# Antibody replacements against a ricin B lectin domain-containing protein

The target, a ricin B lectin domain-containing protein from Actinomycetes: MAPGIPDGLYRINFTNEQLLTALEPAPGAPLVLLPRGNGDTQEWRVRSDGNGLHTITAANAHLDLTVSYDGEPDMHEPALLLPDRRSWNLLPGNDPDTYLIGVPNAPMRLGMSLLRIFPPRVALAPEYGDPYQAWIFEKVG

The starting Fv, numbered sequentially along its heavy (HC) and light (LC) chains: VH: QVQLQESGPGLVKPSETLSLTCTVSGFSVSYADWHWVRQAPGKGLEWLGVIQFTGVTYYNTPFTSRLTISVDTSKNQFSLKLSSVTAADTAVYYCARSRLSYIDHWGQGTLVTVSS VL: EIVLTQSPDFQSVTPKEKVTITCRASQSEGIVIHWYQQKPDQSPKLLIKHDNKLMSGIPSRFSGSGSGTDFTLTINSLEAEDAATYYCQQFVDNILTFGQGTKLEIK

Computed backbone of the complex, before any changes:
Amino acid sequence: MAPGIPDGLYRINFTNEQLLTALEPAPGAPLVLLPRGNGDTQEWRVRSDGNGLHTITAANAHLDLTVSYDGEPDMHEPALLLPDRRSWNLLPGNDPDTYLIGVPNAPMRLGMSLLRIFPPRVALAPEYGDPYQAWIFEKVG
Amino acid sequence: QVQLQESGPGLVKPSETLSLTCTVSGFSVSYADWHWVRQAPGKGLEWLGVIQFTGVTYYNTPFTSRLTISVDTSKNQFSLKLSSVTAADTAVYYCARSRLSYIDHWGQGTLVTVSS
Amino acid sequence: EIVLTQSPDFQSVTPKEKVTITCRASQSEGIVIHWYQQKPDQSPKLLIKHDNKLMSGIPSRFSGSGSGTDFTLTINSLEAEDAATYYCQQFVDNILTFGQGTKLEIK
């Protein structure tokens, strides 16, 4: 098995111009996909939890706010910043530096919301069908 | 936890502007999308519009020329202004929250009557 | 504009019977349906999100189903407290629409 993603600071991209973004890194803030910008809202600290899973936290927040969701891991549940230290299963994708962001113990992954709401939102989607919902983890510095 | 409360005048004269405010508690207006929905007596629900957490607004087509939705983050409130009202604008007005595609919290509603 | 057409507009029903309310969307692309219950003089209450996901605290006699353009809300054994008006809702391209409503009364 290849080793997991190294701890570090990343931009996490659905495409080169659709980056995981929290416009204000505060509890309950929604996650969206926005073009690459100069702001600090697109940098994420990825850390191993010691059990083969990883947390993804907003790098510029004063609080430890992680990529998470409320309630059950159902289809369409929006991704939110929460102080709950949610861990994710980061599985290697088909291309270098890409990873699937999976819910442990459920057949769900983070992806672009299948709902047509603009700007594009980040939400849970089923893991079946298309393995190319892999995110590009672009190391910062 | 999250509570929404409409406030504003219950009686508005024809041709004037209907103005309502929704006060939000238990959650910041900056982190969700906020809707106005109305219901004329004995009729169904009619969506008026939304202001997103980004500040962008979308209005139901019949209202695009008369409706303004705005946010006051310092008071944790959002507001509705509907200009040039007629008796057809008499309704219960609800403020509401969404965080994706469904409304998960509603205000209690306030009746606004448009009458000479 | 997406139009949601509910059927029936009104139904008088006997307790313990099964009730089916339908919602038809004017297009299939991007449609996900949510269902609300509104009792007289009350705000609407979300029953079912995302076609078929029952909200916490809603009795299991309520269920949702459907896909594409055709969606249903089912009340499997009607109780007197279920007398209300029911609405389906969608939200595509940042425009939200409701169905015209289905009023249920108890015989």

Every structure and effect here is predicted, and none comes from a measurement.

## Mutant 1

What does LC V32I + F91Y do in CDR-L1 and CDR-L3?

It is predicted to weaken binding. The larger LC Ile32 keeps target Leu115 and adds His76, while LC Tyr91 still meets target Ile117. Elsewhere, HC Arg99 loses its salt bridge to target Asp70 and LC Asp93 leaves target Phe118, so the added bulk may shift the fit.

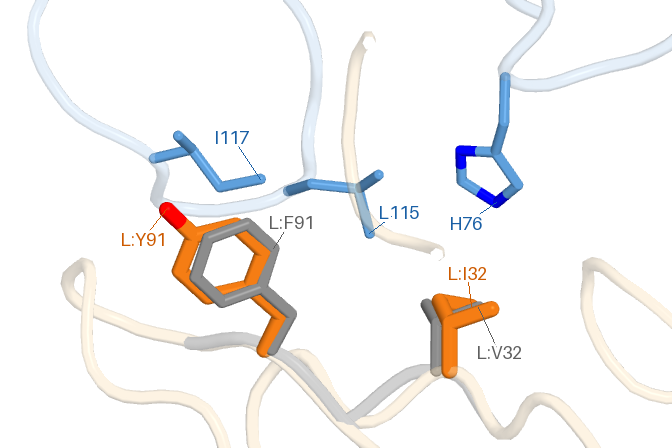
LC V32I + F91Y, with old side chains gray, new ones orange, and target His76, Leu115 and Ile117 blue. In every panel, a dashed line is a polar contact in that particular model; the discussion ignores those that don't recur across predictions.

## Mutant 2

How does HC Q52V + LC N94L fare, making two amides in CDR-H2 and CDR-L3 hydrophobic?

Predicted binding is about unchanged. Both positions lose hydrogen bonds to the backbone of target Phe118, but HC Tyr58 gains one, which may compensate.

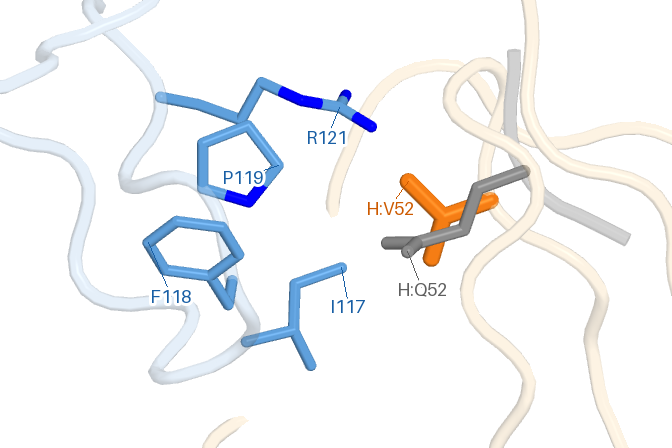
HC Q52V with target Ile117, Phe118, Pro119 and Arg121.

## Mutant 3

What follows from HC L100N + LC G30L, in CDR-H3 and CDR-L1?

The predicted effect is neutral. HC Leu100 lies against target Pro78, Leu115, Ile117 and Arg121. Asparagine keeps only Pro78 but hydrogen-bonds to the His76 backbone, perhaps an even trade. LC Leu30 only grazes the target.

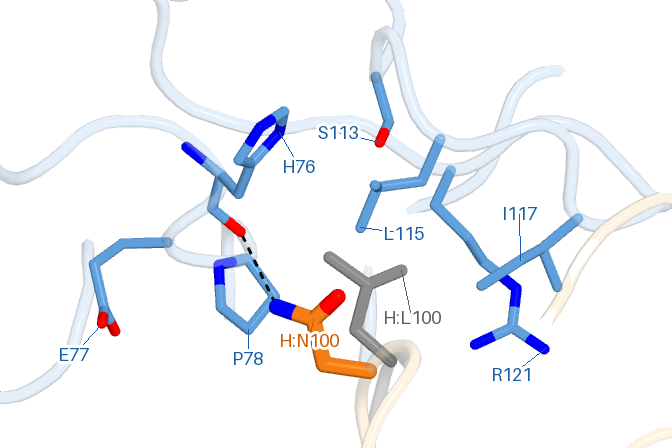
HC L100N with target His76, Pro78, Leu115, Ile117 and Arg121.

## Mutant 4

Does LC E29D + V92P, in CDR-L1 and CDR-L3, alter binding?

Little change is predicted. The shorter LC Asp29 preserves the salt bridge to target Arg116 and adds packing there, while LC Pro92 largely gives up valine's contact with that arginine.

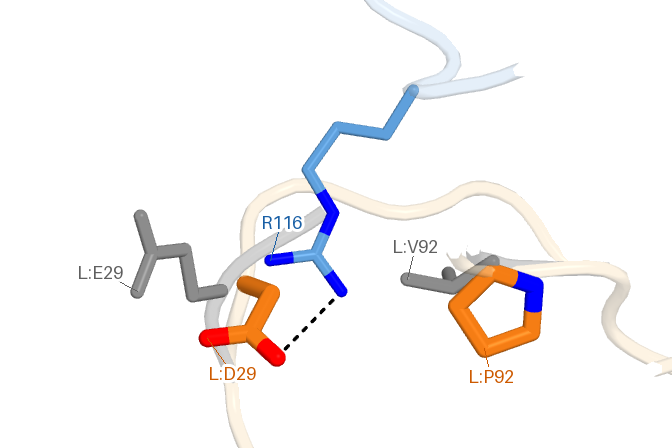
LC E29D + V92P with target Arg116.

## Mutant 5

What happens when HC R99F + LC V92Y puts an aromatic ring in each CDR3?

Modelled binding stays level. HC Phe99 cannot form arginine's salt bridge to target Asp70, though its backbone hydrogen-bonds to Arg121. LC Tyr92 reaches target Leu115 as well as Arg116, and such gains may offset the losses.

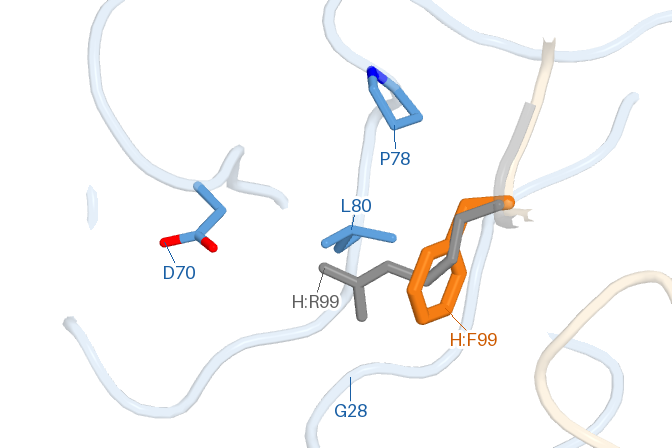
HC R99F with target Gly28, Asp70, Pro78 and Leu80.

## Mutant 6

How does HC D33N + LC E29D perform, changing an acid in each CDR1?

It roughly matches the reference in predicted binding. Neutral HC Asn33 loses the salt bridge to target Arg121, which gains a hydrogen bond to the HC Arg99 backbone. LC Asp29 still pairs with target Arg116.

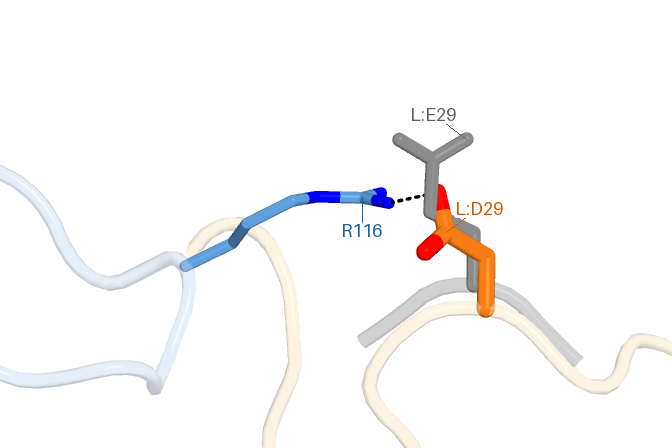
LC E29D with target Arg116.

## Mutant 7

What is the effect of HC D33W + Q52Y, in CDR-H1 and CDR-H2?

The predicted effect is strongly negative. In the reference, HC Asp33 pairs with target Arg121 and HC Gln52 bonds to the backbone of target Phe118. Two large rings may crowd this region, but the mutant cannot be placed reliably, so its contacts are unknown.

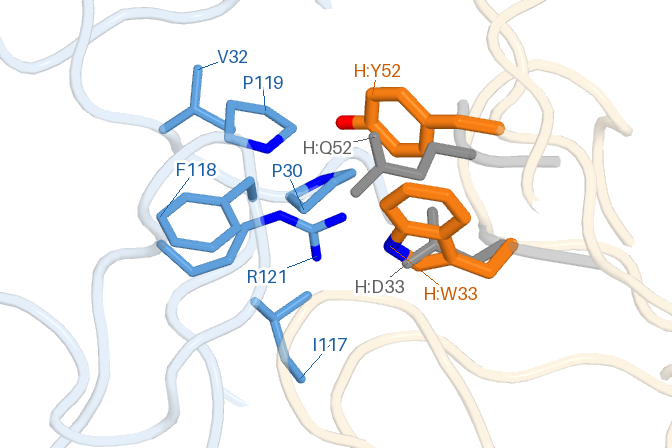
HC D33W + Q52Y with target Pro30, Val32, Phe118 and Arg121.

## Mutant 8

Where does HC Q52M + LC G30I, in CDR-H2 and CDR-L1, leave binding?

This pair is predicted to strengthen binding and becomes the reference. HC Met52 gives up glutamine's hydrogen bond and only brushes target Ile117, Phe118 and Arg121. LC Ile30 makes no lasting contact, but neighbouring LC Ile31 now rests on target Leu115. Replacing flexible glycine may steady the loop, although neither replacement can be credited alone.

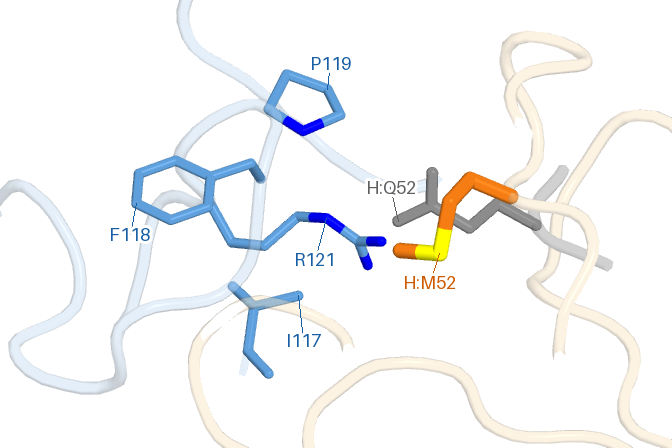
HC Q52M with target Ile117, Phe118, Pro119 and Arg121.

## Mutant 9

What comes of shrinking two CDR-H1 aromatics with HC Y31V + W34L?

The predicted effect is positive, and both replacements join the reference. HC Tyr31 hydrogen-bonds to target Glu24 and touches Ala26, whereas valine sits against Glu24, Gly28 and Ala29. HC Ser30 also gains contact with target Glu24, suggesting that a compact side chain lets the loops fit more closely. HC position 34 has no stable target contact either way, but could contribute indirectly.

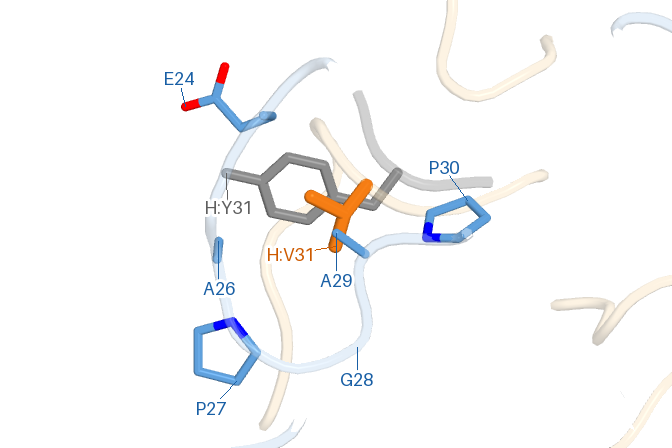
HC Y31V with target Glu24, Ala26, Gly28 and Ala29.

## Mutant 10

Does replacing tyrosines in CDR-H2 and CDR-H3 with HC Y58F + Y102T matter?

Predicted binding hardly moves, plausibly because both are peripheral. HC position 58 has no persistent contact before or after, and HC Thr102 loses only a faint touch on target Glu77.

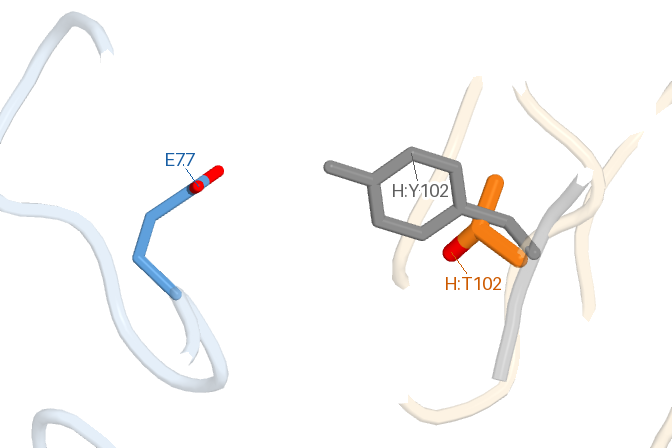
HC Y102T with target Glu77.

## Mutant 11

How does LC E29D + F91Y compare with the reference?

The two are predicted to bind similarly. LC Asp29 retains the charge pairing with target Arg116, and the ring at LC position 91 meets target Ile117 with or without a hydroxyl.

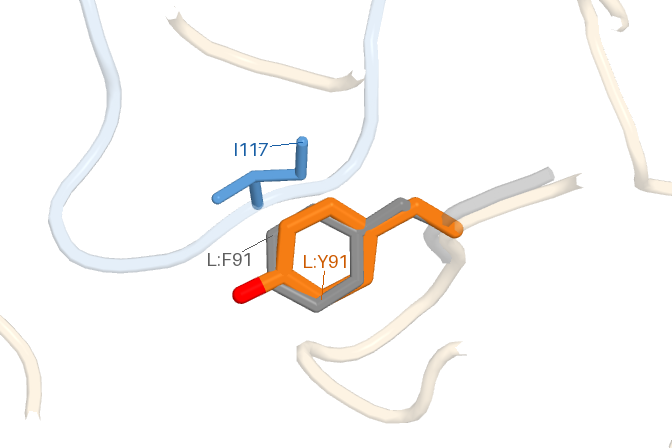
LC F91Y with target Ile117.

## Mutant 12

What results from trimming both CDR3 loops with HC L100G + LC F91I?

No clear change is predicted. Glycine loses most of leucine's hydrophobic packing, while LC Ile91 keeps target Ile117 and LC Asn94 gains contact with it. The contacts do not explain why losing leucine costs so little.

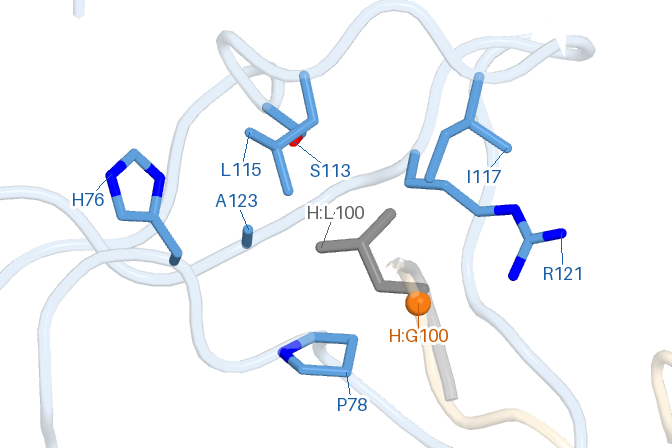
HC L100G with target Pro78, Leu115, Ile117 and Arg121.

## Mutant 13

What does HC V31Y + LC I30F do by placing a ring in each CDR1?

Binding is predicted to weaken. HC Tyr31 touches more of the target than valine and bonds to the backbone of target Pro27, but HC Ser30 leaves target Glu24. LC Phe30 reaches target Arg116, which loses its salt bridge to LC Glu29 and its packing with LC Val92. Either ring may displace more useful contacts than it adds.

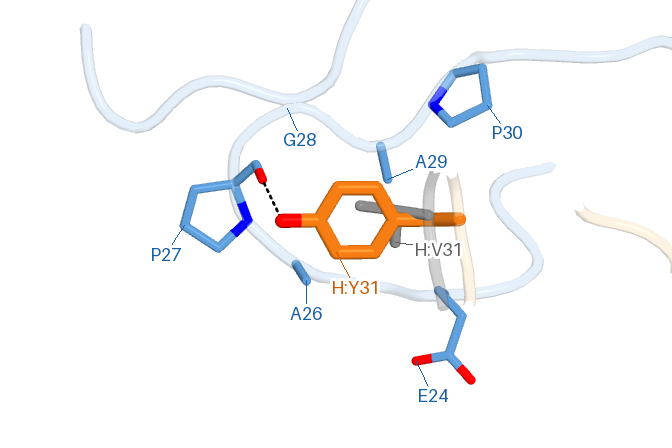
HC V31Y with target Glu24 and Ala26 through Pro30.

## Mutant 14

How does HC D33Q + L100Y, in CDR-H1 and CDR-H3, turn out?

Its predicted effect is neutral. HC Gln33 holds target Arg121 by a hydrogen bond instead of a salt bridge. HC Tyr100 keeps leucine's partners, adds target His76 and hydrogen-bonds to Ser113, possibly balancing the lost charge.

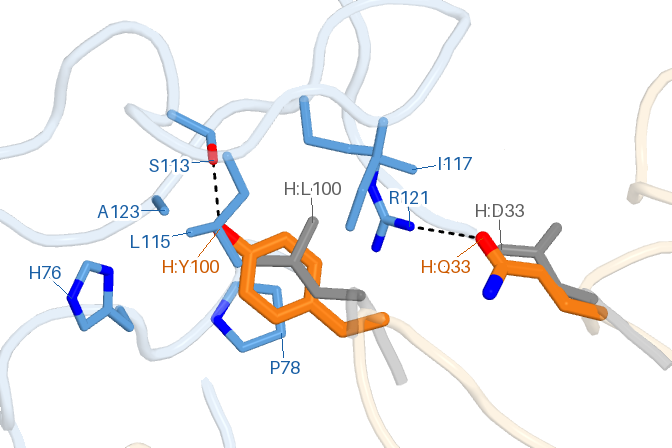
HC D33Q + L100Y with target His76, Pro78, Ser113 and Arg121.

## Mutant 15

What happens with HC L100G + LC E29D?

Computed binding remains about the same. Glycine again sheds packing, and LC Asp29 keeps the bridge to target Arg116. A new hydrogen bond from HC Tyr102 to target Glu77 may partly compensate.

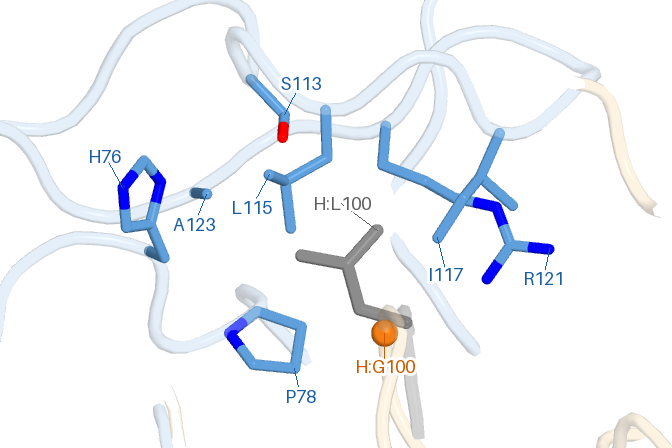
HC L100G with target Pro78, Leu115, Ile117 and Arg121.

## Mutant 16

How does HC V31Y + R99F affect binding?

The predicted effect is negative. HC Tyr31 exchanges target Gly28 and Ala29 for Leu23 and Pro30. HC Phe99 loses target Asp70 and Leu80 and also meets Pro30, which HC Phe53 leaves. Since HC R99F is tolerated in mutant 5, tyrosine is the likelier cause.

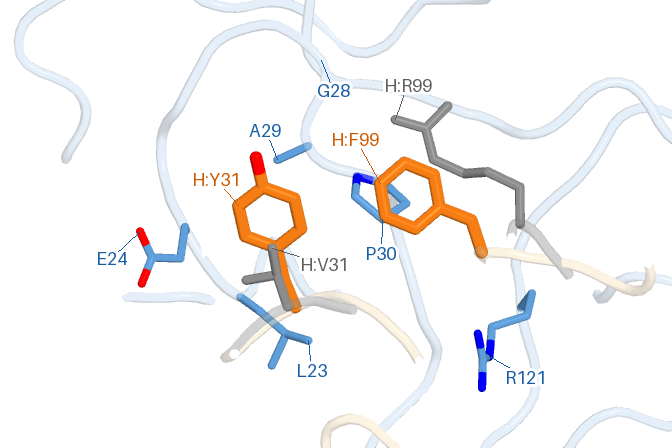
HC V31Y + R99F, the old binder laid onto the new pose, with target Leu23, Glu24, Pro30 and Arg121.

## Mutant 17

What does HC V31Y + LC E29D yield?

It is predicted to weaken binding. LC Asp29 keeps its salt bridge and is tolerated elsewhere, which implicates HC Tyr31. The ring trades target Gly28 for Pro30, apparently displacing HC Phe53, while HC Ser30 swaps packing against target Glu24 for a hydrogen bond.

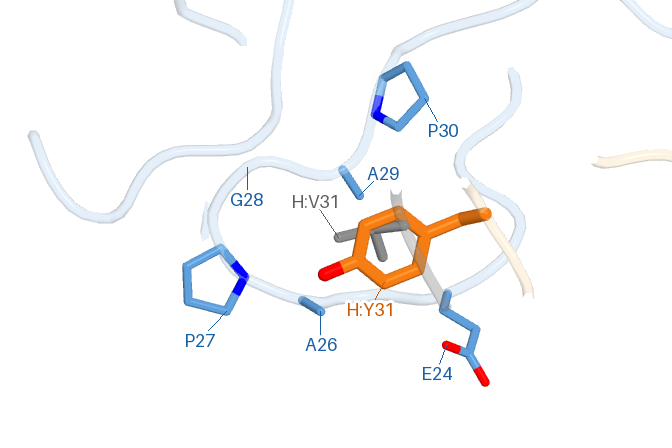
HC V31Y with target Glu24, Gly28, Ala29 and Pro30.

## What this target wants

The best design is mutant 9, carrying HC Y31V + W34L + Q52M and LC G30I. Its interface is modelled with confidence, and it is predicted to bind far better than the start.

Its sequences: VH: QVQLQESGPGLVKPSETLSLTCTVSGFSVSVADLHWVRQAPGKGLEWLGVIMFTGVTYYNTPFTSRLTISVDTSKNQFSLKLSSVTAADTAVYYCARSRLSYIDHWGQGTLVTVSS VL: EIVLTQSPDFQSVTPKEKVTITCRASQSEIIVIHWYQQKPDQSPKLLIKHDNKLMSGIPSRFSGSGSGTDFTLTINSLEAEDAATYYCQQFVDNILTFGQGTKLEIK

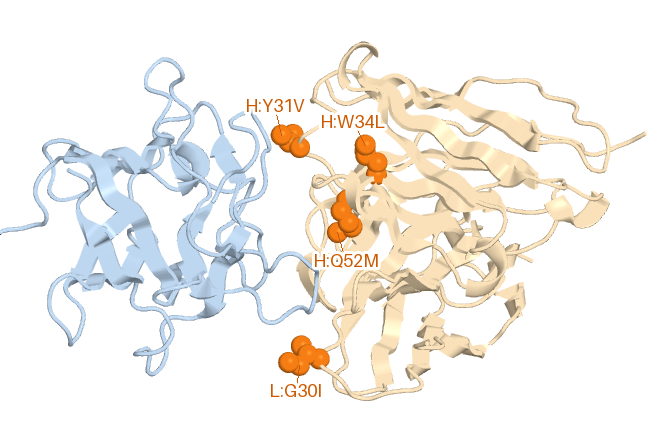
The final complex, with the target pale blue, the binder pale orange and side chains that differ from the start as orange spheres.

The predictions favor compact valine at HC position 31, against target Glu24, Gly28 and Ala29. They also favor HC Met52 with LC Ile30, though their separate contributions, like that of HC Leu34, are unresolved.

Complementary charges span the modelled interface. HC Asp33 meets target Arg121, LC Glu29 and Asp93 meet target Arg116, and HC Arg99, LC Lys49 and LC Lys53 meet target Asp70, Glu77 and Asp74, respectively. Either acid serves at LC position 29, and some mutants lose the charge at HC position 33 or 99 without a net predicted cost.

Hydrophobic packing comes from HC Phe53 on the patch around target Pro30 and Pro119, and from HC Leu100, LC Val32 and LC Phe91 around target Leu115 and Ile117. HC position 100 is permissive, accepting glycine, asparagine or tyrosine in the pairs tried.

The predictions disfavor tyrosine at HC position 31, large aromatics together at HC positions 33 and 52, and the combination LC V32I + F91Y.